Side-chain edits in a minibinder against a putative pterin-4-alpha-carbinolamine dehydratase

The starting design was an 86-residue minibinder that lay against its target with two strands and a helix. The target was a putative pterin-4-alpha-carbinolamine dehydratase from Betaproteobacteria, possibly a single domain of the protein. All structures here were computed rather than measured, and every ranking is a prediction of binding drawn from a modeled interface.

Target sequence: MAQDTQTNTSAAPPRTALSATQLIANLAKVEGWKLHGDGADIAIEKTYHFDNFLKTMSFVNAVAYLAEQQDHHPELLVTYGTCSVRFNTHDVQGVSRSDFECAALVDALAQR

Starting binder sequence: RREEERIERFTLSLGAGRDVLVSIRLPLDEDGEILEDEDGNPYFEVEIIEFFLDDPDVKVSEEEREENSREAGRRLNRLFLRARLQ

This is the structural model for those sequences.
Amino acid sequence: MAQDTQTNTSAAPPRTALSATQLIANLAKVEGWKLHGDGADIAIEKTYHFDNFLKTMSFVNAVAYLAEQQDHHPELLVTYGTCSVRFNTHDVQGVSRSDFECAALVDALAQR
Amino acid sequence: RREEERIERFTLSLGAGRDVLVSIRLPLDEDGEILEDEDGNPYFEVEIIEFFLDDPDVKVSEEEREENSREAGRRLNRLFLRARLQ
Repeated sequence: MAQDTQTNTSAAPPRTALSATQLIANLAKVEGWKLHGDGADIAIEKTYHFDNFLKTMSFVNAVAYLAEQQDHHPELLVTYGTCSVRFNTHDVQGVSRSDFECAALVDALAQR
Repeated sequence: RREEERIERFTLSLGAGRDVLVSIRLPLDEDGEILEDEDGNPYFEVEIIEFFLDDPDVKVSEEEREENSREAGRRLNRLFLRARLQ
């Protein structure tokens, strides 16, 4: 009964703000992602480019589906041929491992 | 005597389409890990390199360069020191 006080992924997923050095190290490893904002609004962001609006929106729809599966949603800025994807973790007023995990999944979508 | 350091480069967005390339130097200990004080705070030095990555024709005035450098410095200080204020 009381021995299930151990860490349990079903009870509390890790949404802890990364330290500054962890953030920079992760950001340096992902191509094209930038640091945006500061303080509670700090985020990571990447702009993807497409030949036309249909391809852009196809990517946008794929990202939306991914965000629903992950229960972690980016902010998107969409133009005719670009989609800027921005992740942060509002609950911890920072950038978390979830943001980088989702960023990697979005990169994989773009490689298709 | 150890003189190894790690230099990380990353892009900092200042907003309104302005990007600044930042170079940060992180001294390393003998094991090749980032040198930290007793509280786990990293030692670091920041060198701010001001460019615009995708627009080579954009020229930045001396005033804008100083403002960009100050803005970048404030954001980086906030990033590394934010836990100390609260």

The binder's first strand ran alongside a target strand, with T11 and S13 forming backbone hydrogen bonds to target L35 and L12 resting against the same residue. From the second strand, binder D19 made a salt bridge with target K34. On a neighboring target helix, I24 was met by the binder's E8, F10, F80 and its own I24, while target T21 was met by binder loop residues I34 and P42. The binder's helix placed L79 and F80 against target A20, and R78 in a salt bridge with target D38.

The first round combined E8R, R78F and R82V, and the variant ranked lower than the start. Binder R8 still lay against target I24, but F78 only grazed target D38 and G39 and could not form the salt bridge that arginine had made. V82 gave up faint contacts with target G39 and Q93. Losing the charge pair was a plausible cost, although the three edits were not separated.

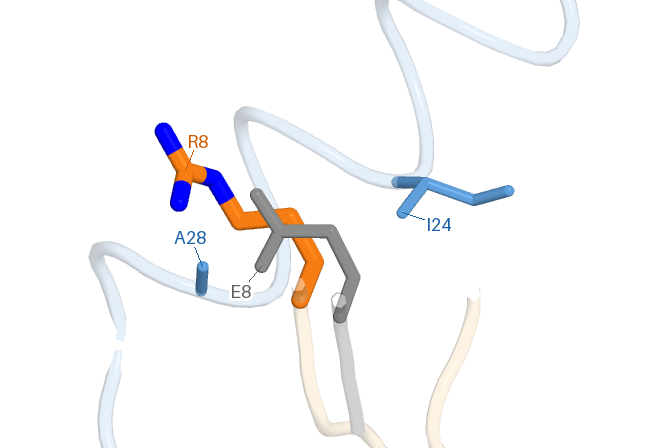
E8R beside target I24 and A28, with the old side chain in gray, the new one in orange and target residues in blue. These views use one predicted model apiece and draw its polar contacts as dashes; the discussion ignores those that don't recur across predictions.

In round 2, S13D ranked higher. Serine at this first-strand position had offered only its backbone hydrogen bond to target L35. Aspartate kept that bond, settled against target K34 and H36, and formed a salt bridge with the lysine and a hydrogen bond with the histidine. These additions apparently outweighed the nearby like charge of target E45. Elsewhere, binder E8 gained contact with target A28, and binder R78 no longer pressed against target D38. The variant became the best design so far.

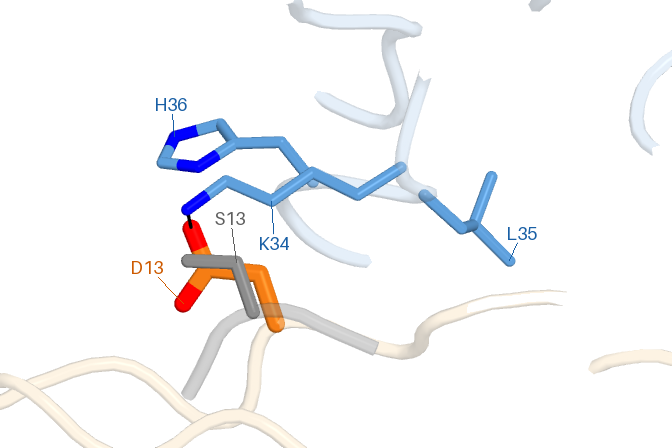
S13D with target K34, L35 and H36.

Round 3 tried F80W in the binder's helix, which ranked lower. Phenylalanine had rested against target A20, T21 and I24. Tryptophan kept A20 and I24 and hydrogen-bonded to T21, but binder P42 lost its contact with that threonine. The larger ring may have fitted less comfortably, at a cost the new bond did not repay.

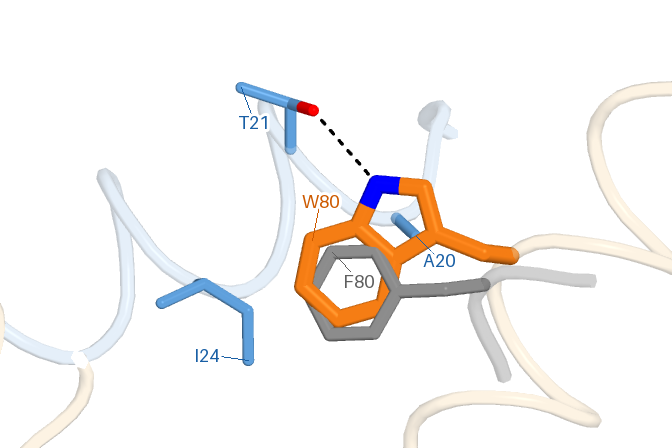
F80W with target A20, T21 and I24.

E8Y, I24L and L85A came together in round 4 and raised the ranking. Binder E8, by now lying against target A25 and A28, gave way to a tyrosine that covered both and reached target I24 as well. Binder L24 met target I24 as its predecessor had, and position 85 stayed clear of the target. Binder L79 also gained target I24, while binder F10 lost target L35. An aromatic ring should suit this nonpolar helix face better than a carboxylate, but the gain belonged to the set, and all three edits were carried forward.

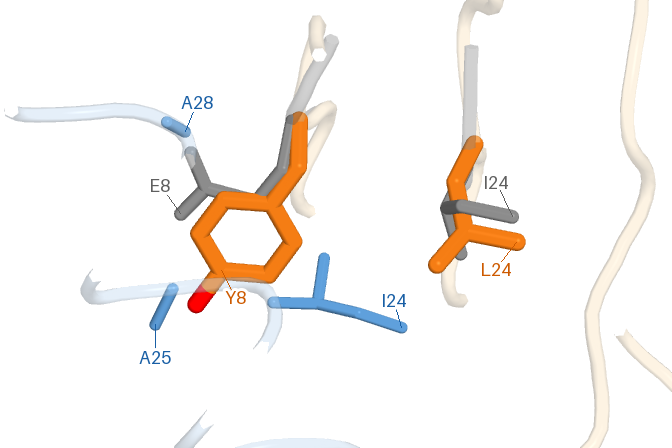
E8Y and I24L with target I24, A25 and A28.

L12I, in round 5, left the ranking about the same and was not kept. Leucine in the binder's first strand had leaned on target L35, whereas isoleucine only brushed it, and binder R78 regained close contact with target D38. Either the changes offset each other or the leucine contact counted for little.

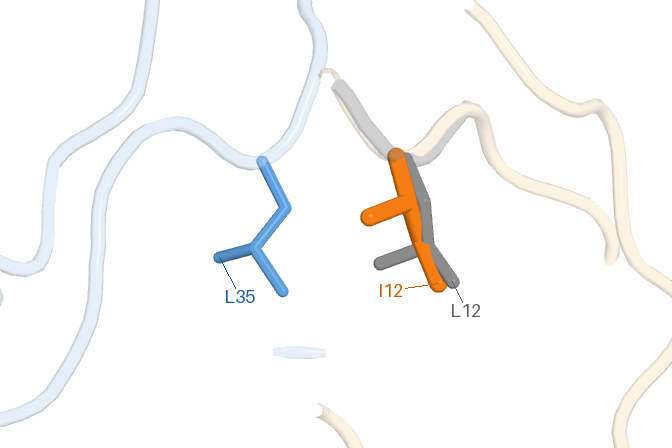
L12I beside target L35.

With Y8L in round 6, the design ranked lower. Leucine reached the same target residues as tyrosine, I24, A25 and A28, but binder I34 lost target T21 and binder F80 lost target I24. Nonpolar character alone thus seemed insufficient at position 8, where the broad ring may have helped seat the surrounding interface.

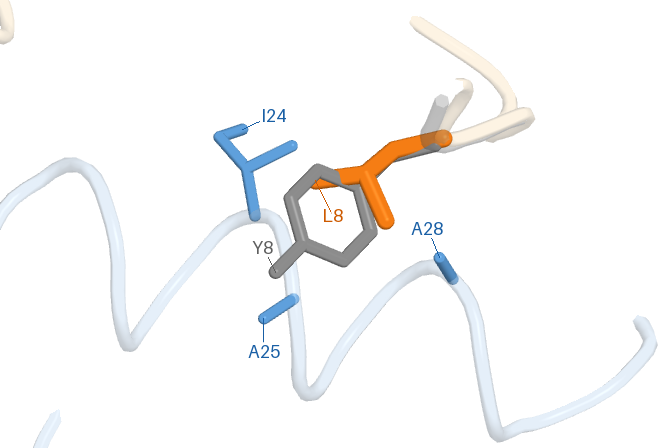
Y8L against target I24, A25 and A28.

Round 7 introduced L79H, and this too ranked below the best design so far. Leucine had extended from the binder's helix to target A20 and I24. Histidine left both and lay against target D38 instead. The likely cost was the loss of hydrophobic cover on the target helix, which a more polar ring was poorly suited to provide.

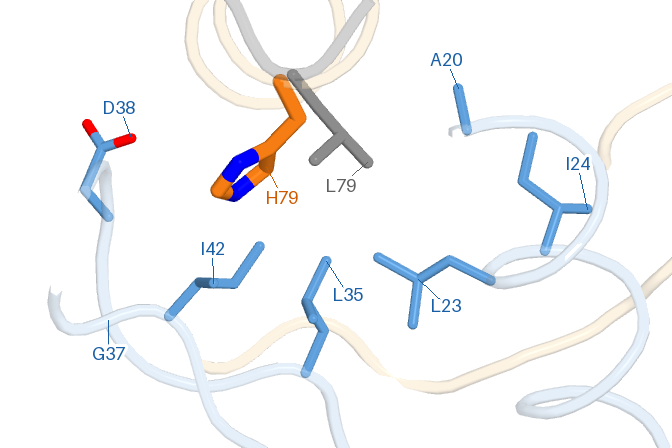
L79H among target A20, L23, I24, L35, G37, D38 and I42.

The edit in round 8 was R75K, which ranked higher and was carried forward. Arginine and lysine at this position in the binder's helix both hydrogen-bonded to the backbone of target G37, and both are positively charged. The contacts did not explain the improvement.

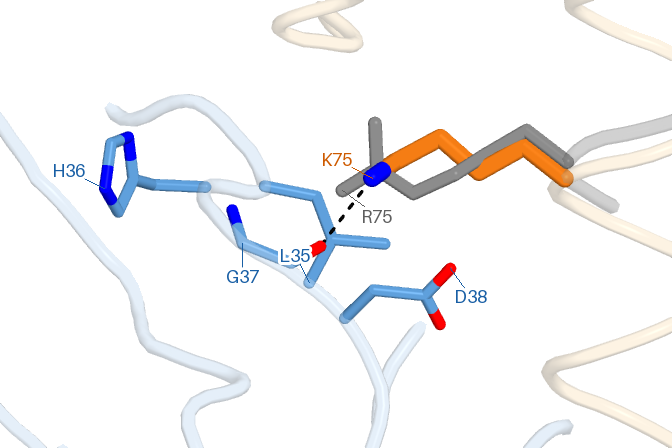
R75K near target L35, H36, G37 and D38.

Round 9 made I7V, with no appreciable change in rank. Although it adjoined Y8 in the binder's first strand, neither isoleucine nor valine engaged the target consistently, and isoleucine was retained.

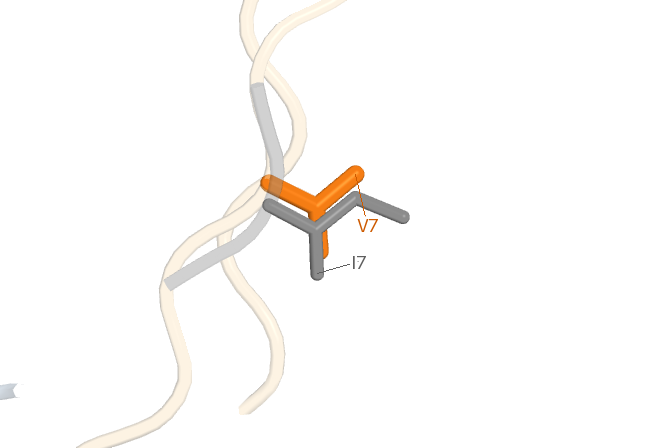
I7V, with no target residue near enough to be drawn.

In round 10, L76V, L79M and Q86N together lowered the ranking. In the binder's helix, M79 kept target A20 and I24 and extended to target L23 and L35. V76 lost a light touch on target I24, and N86, at the end of the chain, lost equally light ones on target A17, V92 and Q93. Methionine's wider reach therefore did not ensure a better design, though its own effect could not be told apart from those of the two shortened side chains.

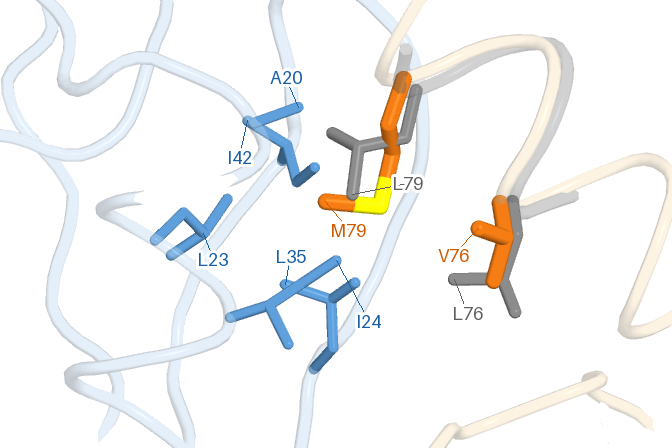
L79M and L76V with target A20, L23, I24, L35 and I42.

K59E ranked about level with the best design so far in round 11. The edit reversed a charge in a binder loop that made no lasting contact with the target in either form, which probably accounted for the lack of effect. It was not adopted.

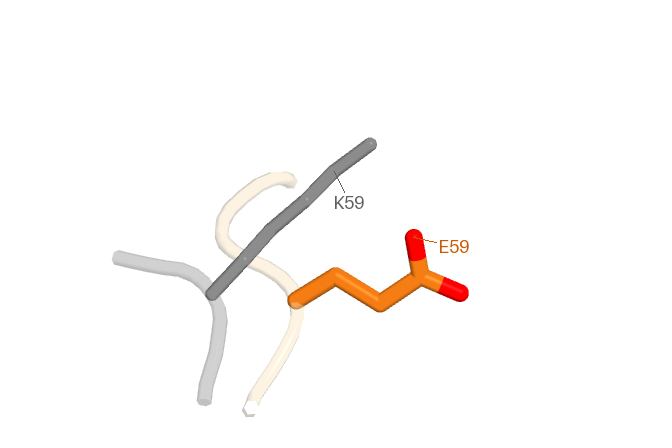
K59E, with no target residue within drawing range.

Round 12 brought R78K, and the rank was essentially unchanged. Lysine preserved the salt bridge from the binder's helix to target D38 and also lay against that residue, while binder D13 lost its close fit against target H36. Either positive side chain appeared able to serve here, and arginine stayed.

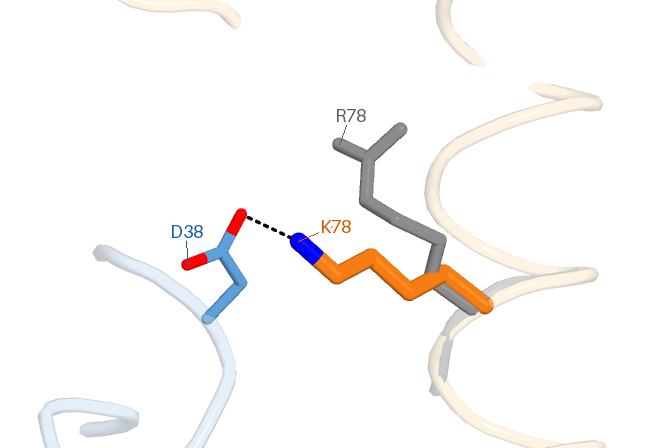
R78K beside target D38.

For E71Y, in round 13, the ranking again held steady. Neither side chain at this position in the binder's helix found a regular partner on the target. Binder L79 picked up target I42, without evident benefit, and the edit was set aside.

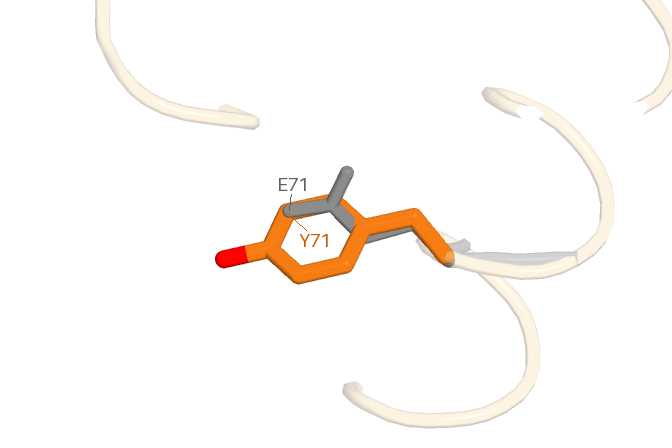
E71Y, with no target residue close enough to appear.

Round 14 joined R9Q, R78P and L79K, and the variant ranked far lower. It could not be placed reliably on the target, so only the earlier contacts could guide interpretation. Binder R9 had merely skimmed target A28, but R78 had paired with target D38 and L79 had covered target A20 and I24. Proline removes the charge and tends to disrupt a helix, and lysine would bring a charge to a nonpolar surface. Either could have been damaging.

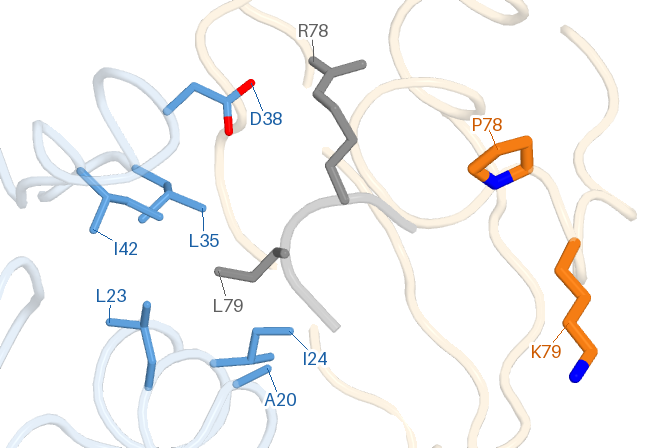
L79K and R78P laid onto the earlier design's pose, with target A20, L23, I24, L35, D38 and I42.

Y8E, K75R and F80L, made in round 15, also ranked far lower. Of the target residues that tyrosine had covered, binder E8 kept only A28. Binder R75 maintained the hydrogen bond to the backbone of target G37, and L80 still met target A20 and I24. Binder P42 regained target T21, but binder D19 no longer lay against target K34. The variant undid the favorable edit of round 8 and removed two aromatic rings from the target helix, so the fall may have had several sources.

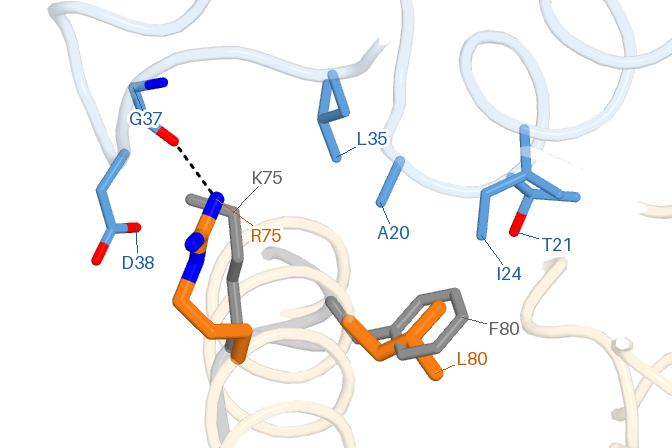
K75R and F80L with target A20, T21, I24, L35, G37 and D38.

In round 16, Y8M, F10Q and R78Y produced a large drop in rank. No dependable arrangement of the complex emerged. The edits replaced the binder's tyrosine over target I24, A25 and A28, put a polar amide where F10 had met target I24 and L27, and removed the charge that paired with target D38. Each plausibly cost something, but their shares were unknown.

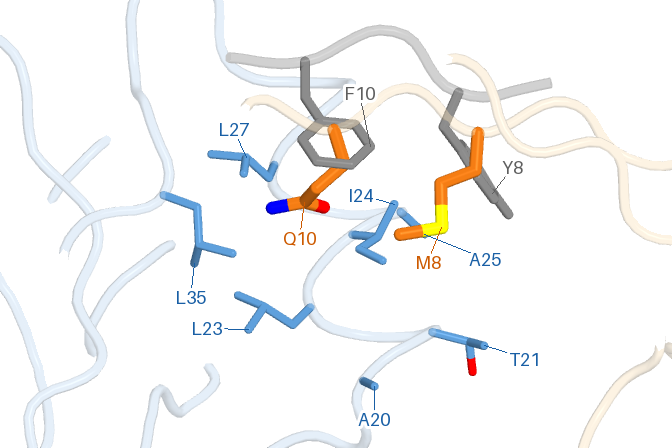
Y8M and F10Q laid onto the earlier design's pose, with target A20, T21, L23, I24, A25, L27 and L35.

L79K was made alone in round 17 and ranked far below the best design so far. Once more the model could not settle the binder on the target. This single edit was thus sufficient for a loss like that of round 14, although the other edits there were not thereby shown to be harmless. Together with the histidine variant, it suggested that the surface around target A20 and I24 accommodated polar groups poorly, and a full charge worst.

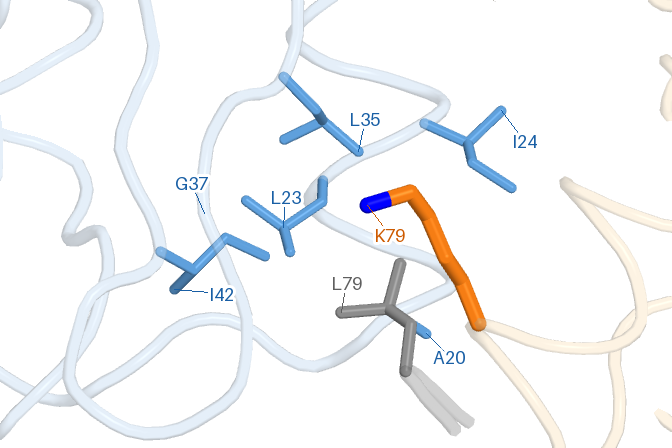
L79K with target A20, L23, I24, L35, G37 and I42.

Round 18 lengthened an acidic side chain in the binder's second strand with D19E, which ranked lower. Glutamate kept both the close contact and the salt bridge with target K34. However, binder D13 loosened against target H36, binder F80 lost target I24, and binder R82 lost target G39. The extra methylene may have preserved the charge pair only by shifting the fit elsewhere.

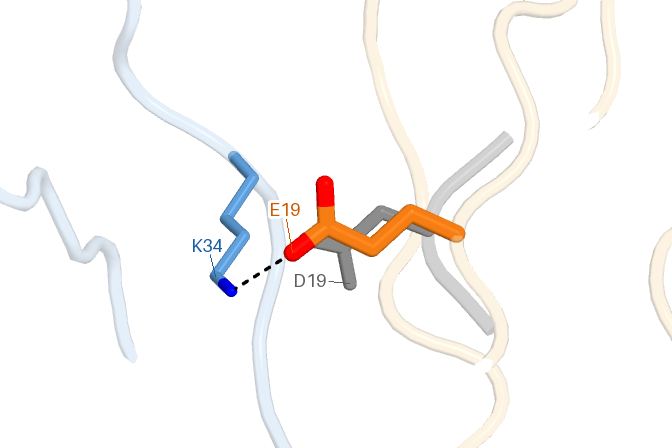
D19E beside target K34.

The best design overall was that of round 8, carrying E8Y, S13D, I24L, R75K and L85A. It ranked far higher than the start, and its interface was predicted with confidence.

Final binder sequence: RREEERIYRFTLDLGAGRDVLVSLRLPLDEDGEILEDEDGNPYFEVEIIEFFLDDPDVKVSEEEREENSREAGRKLNRLFLRARAQ

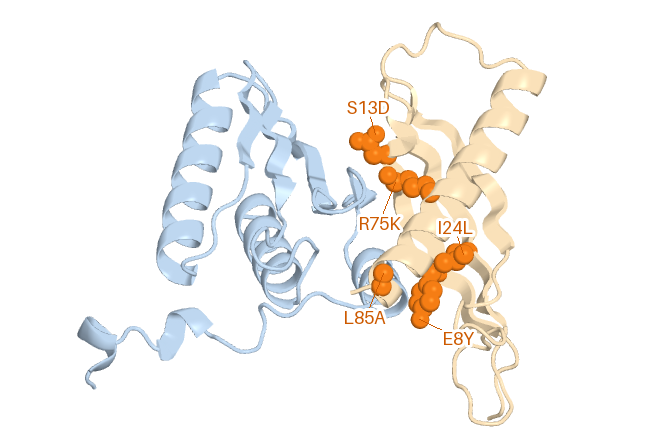
The whole final complex, with the target in pale blue, the binder in pale orange and the side chains that differ from the start as orange spheres.

Taken together, the predictions favored a binder that covered the target helix from A20 to A28 with nonpolar side chains. Binder Y8, F10, L24, L79 and F80 converged on target I24, and A83 joined L79 and F80 at target A20. Shape mattered as well as hydrophobicity, since tyrosine was preferred to leucine at position 8 and phenylalanine to tryptophan at 80. Position 79 favored leucine over histidine and especially over lysine.

Along the target strand, the predictions favored backbone pairing of binder positions 11 and 13 with target L35, supported by short acidic side chains: aspartate at 13 for target K34 and H36, and aspartate rather than glutamate at 19 for K34. At the target loop, they favored lysine at binder position 75, by the backbone of G37, and accepted arginine or lysine at 78, opposite D38. Every variant lacking that positive charge ranked lower, though always in company with other edits. Edits at binder positions 7, 59 and 71, which stayed off the target, offered little. The main changes to avoid were polar or charged groups at position 79, loss of the aromatic ring at 8, and enlargement of the side chains at 19 and 80.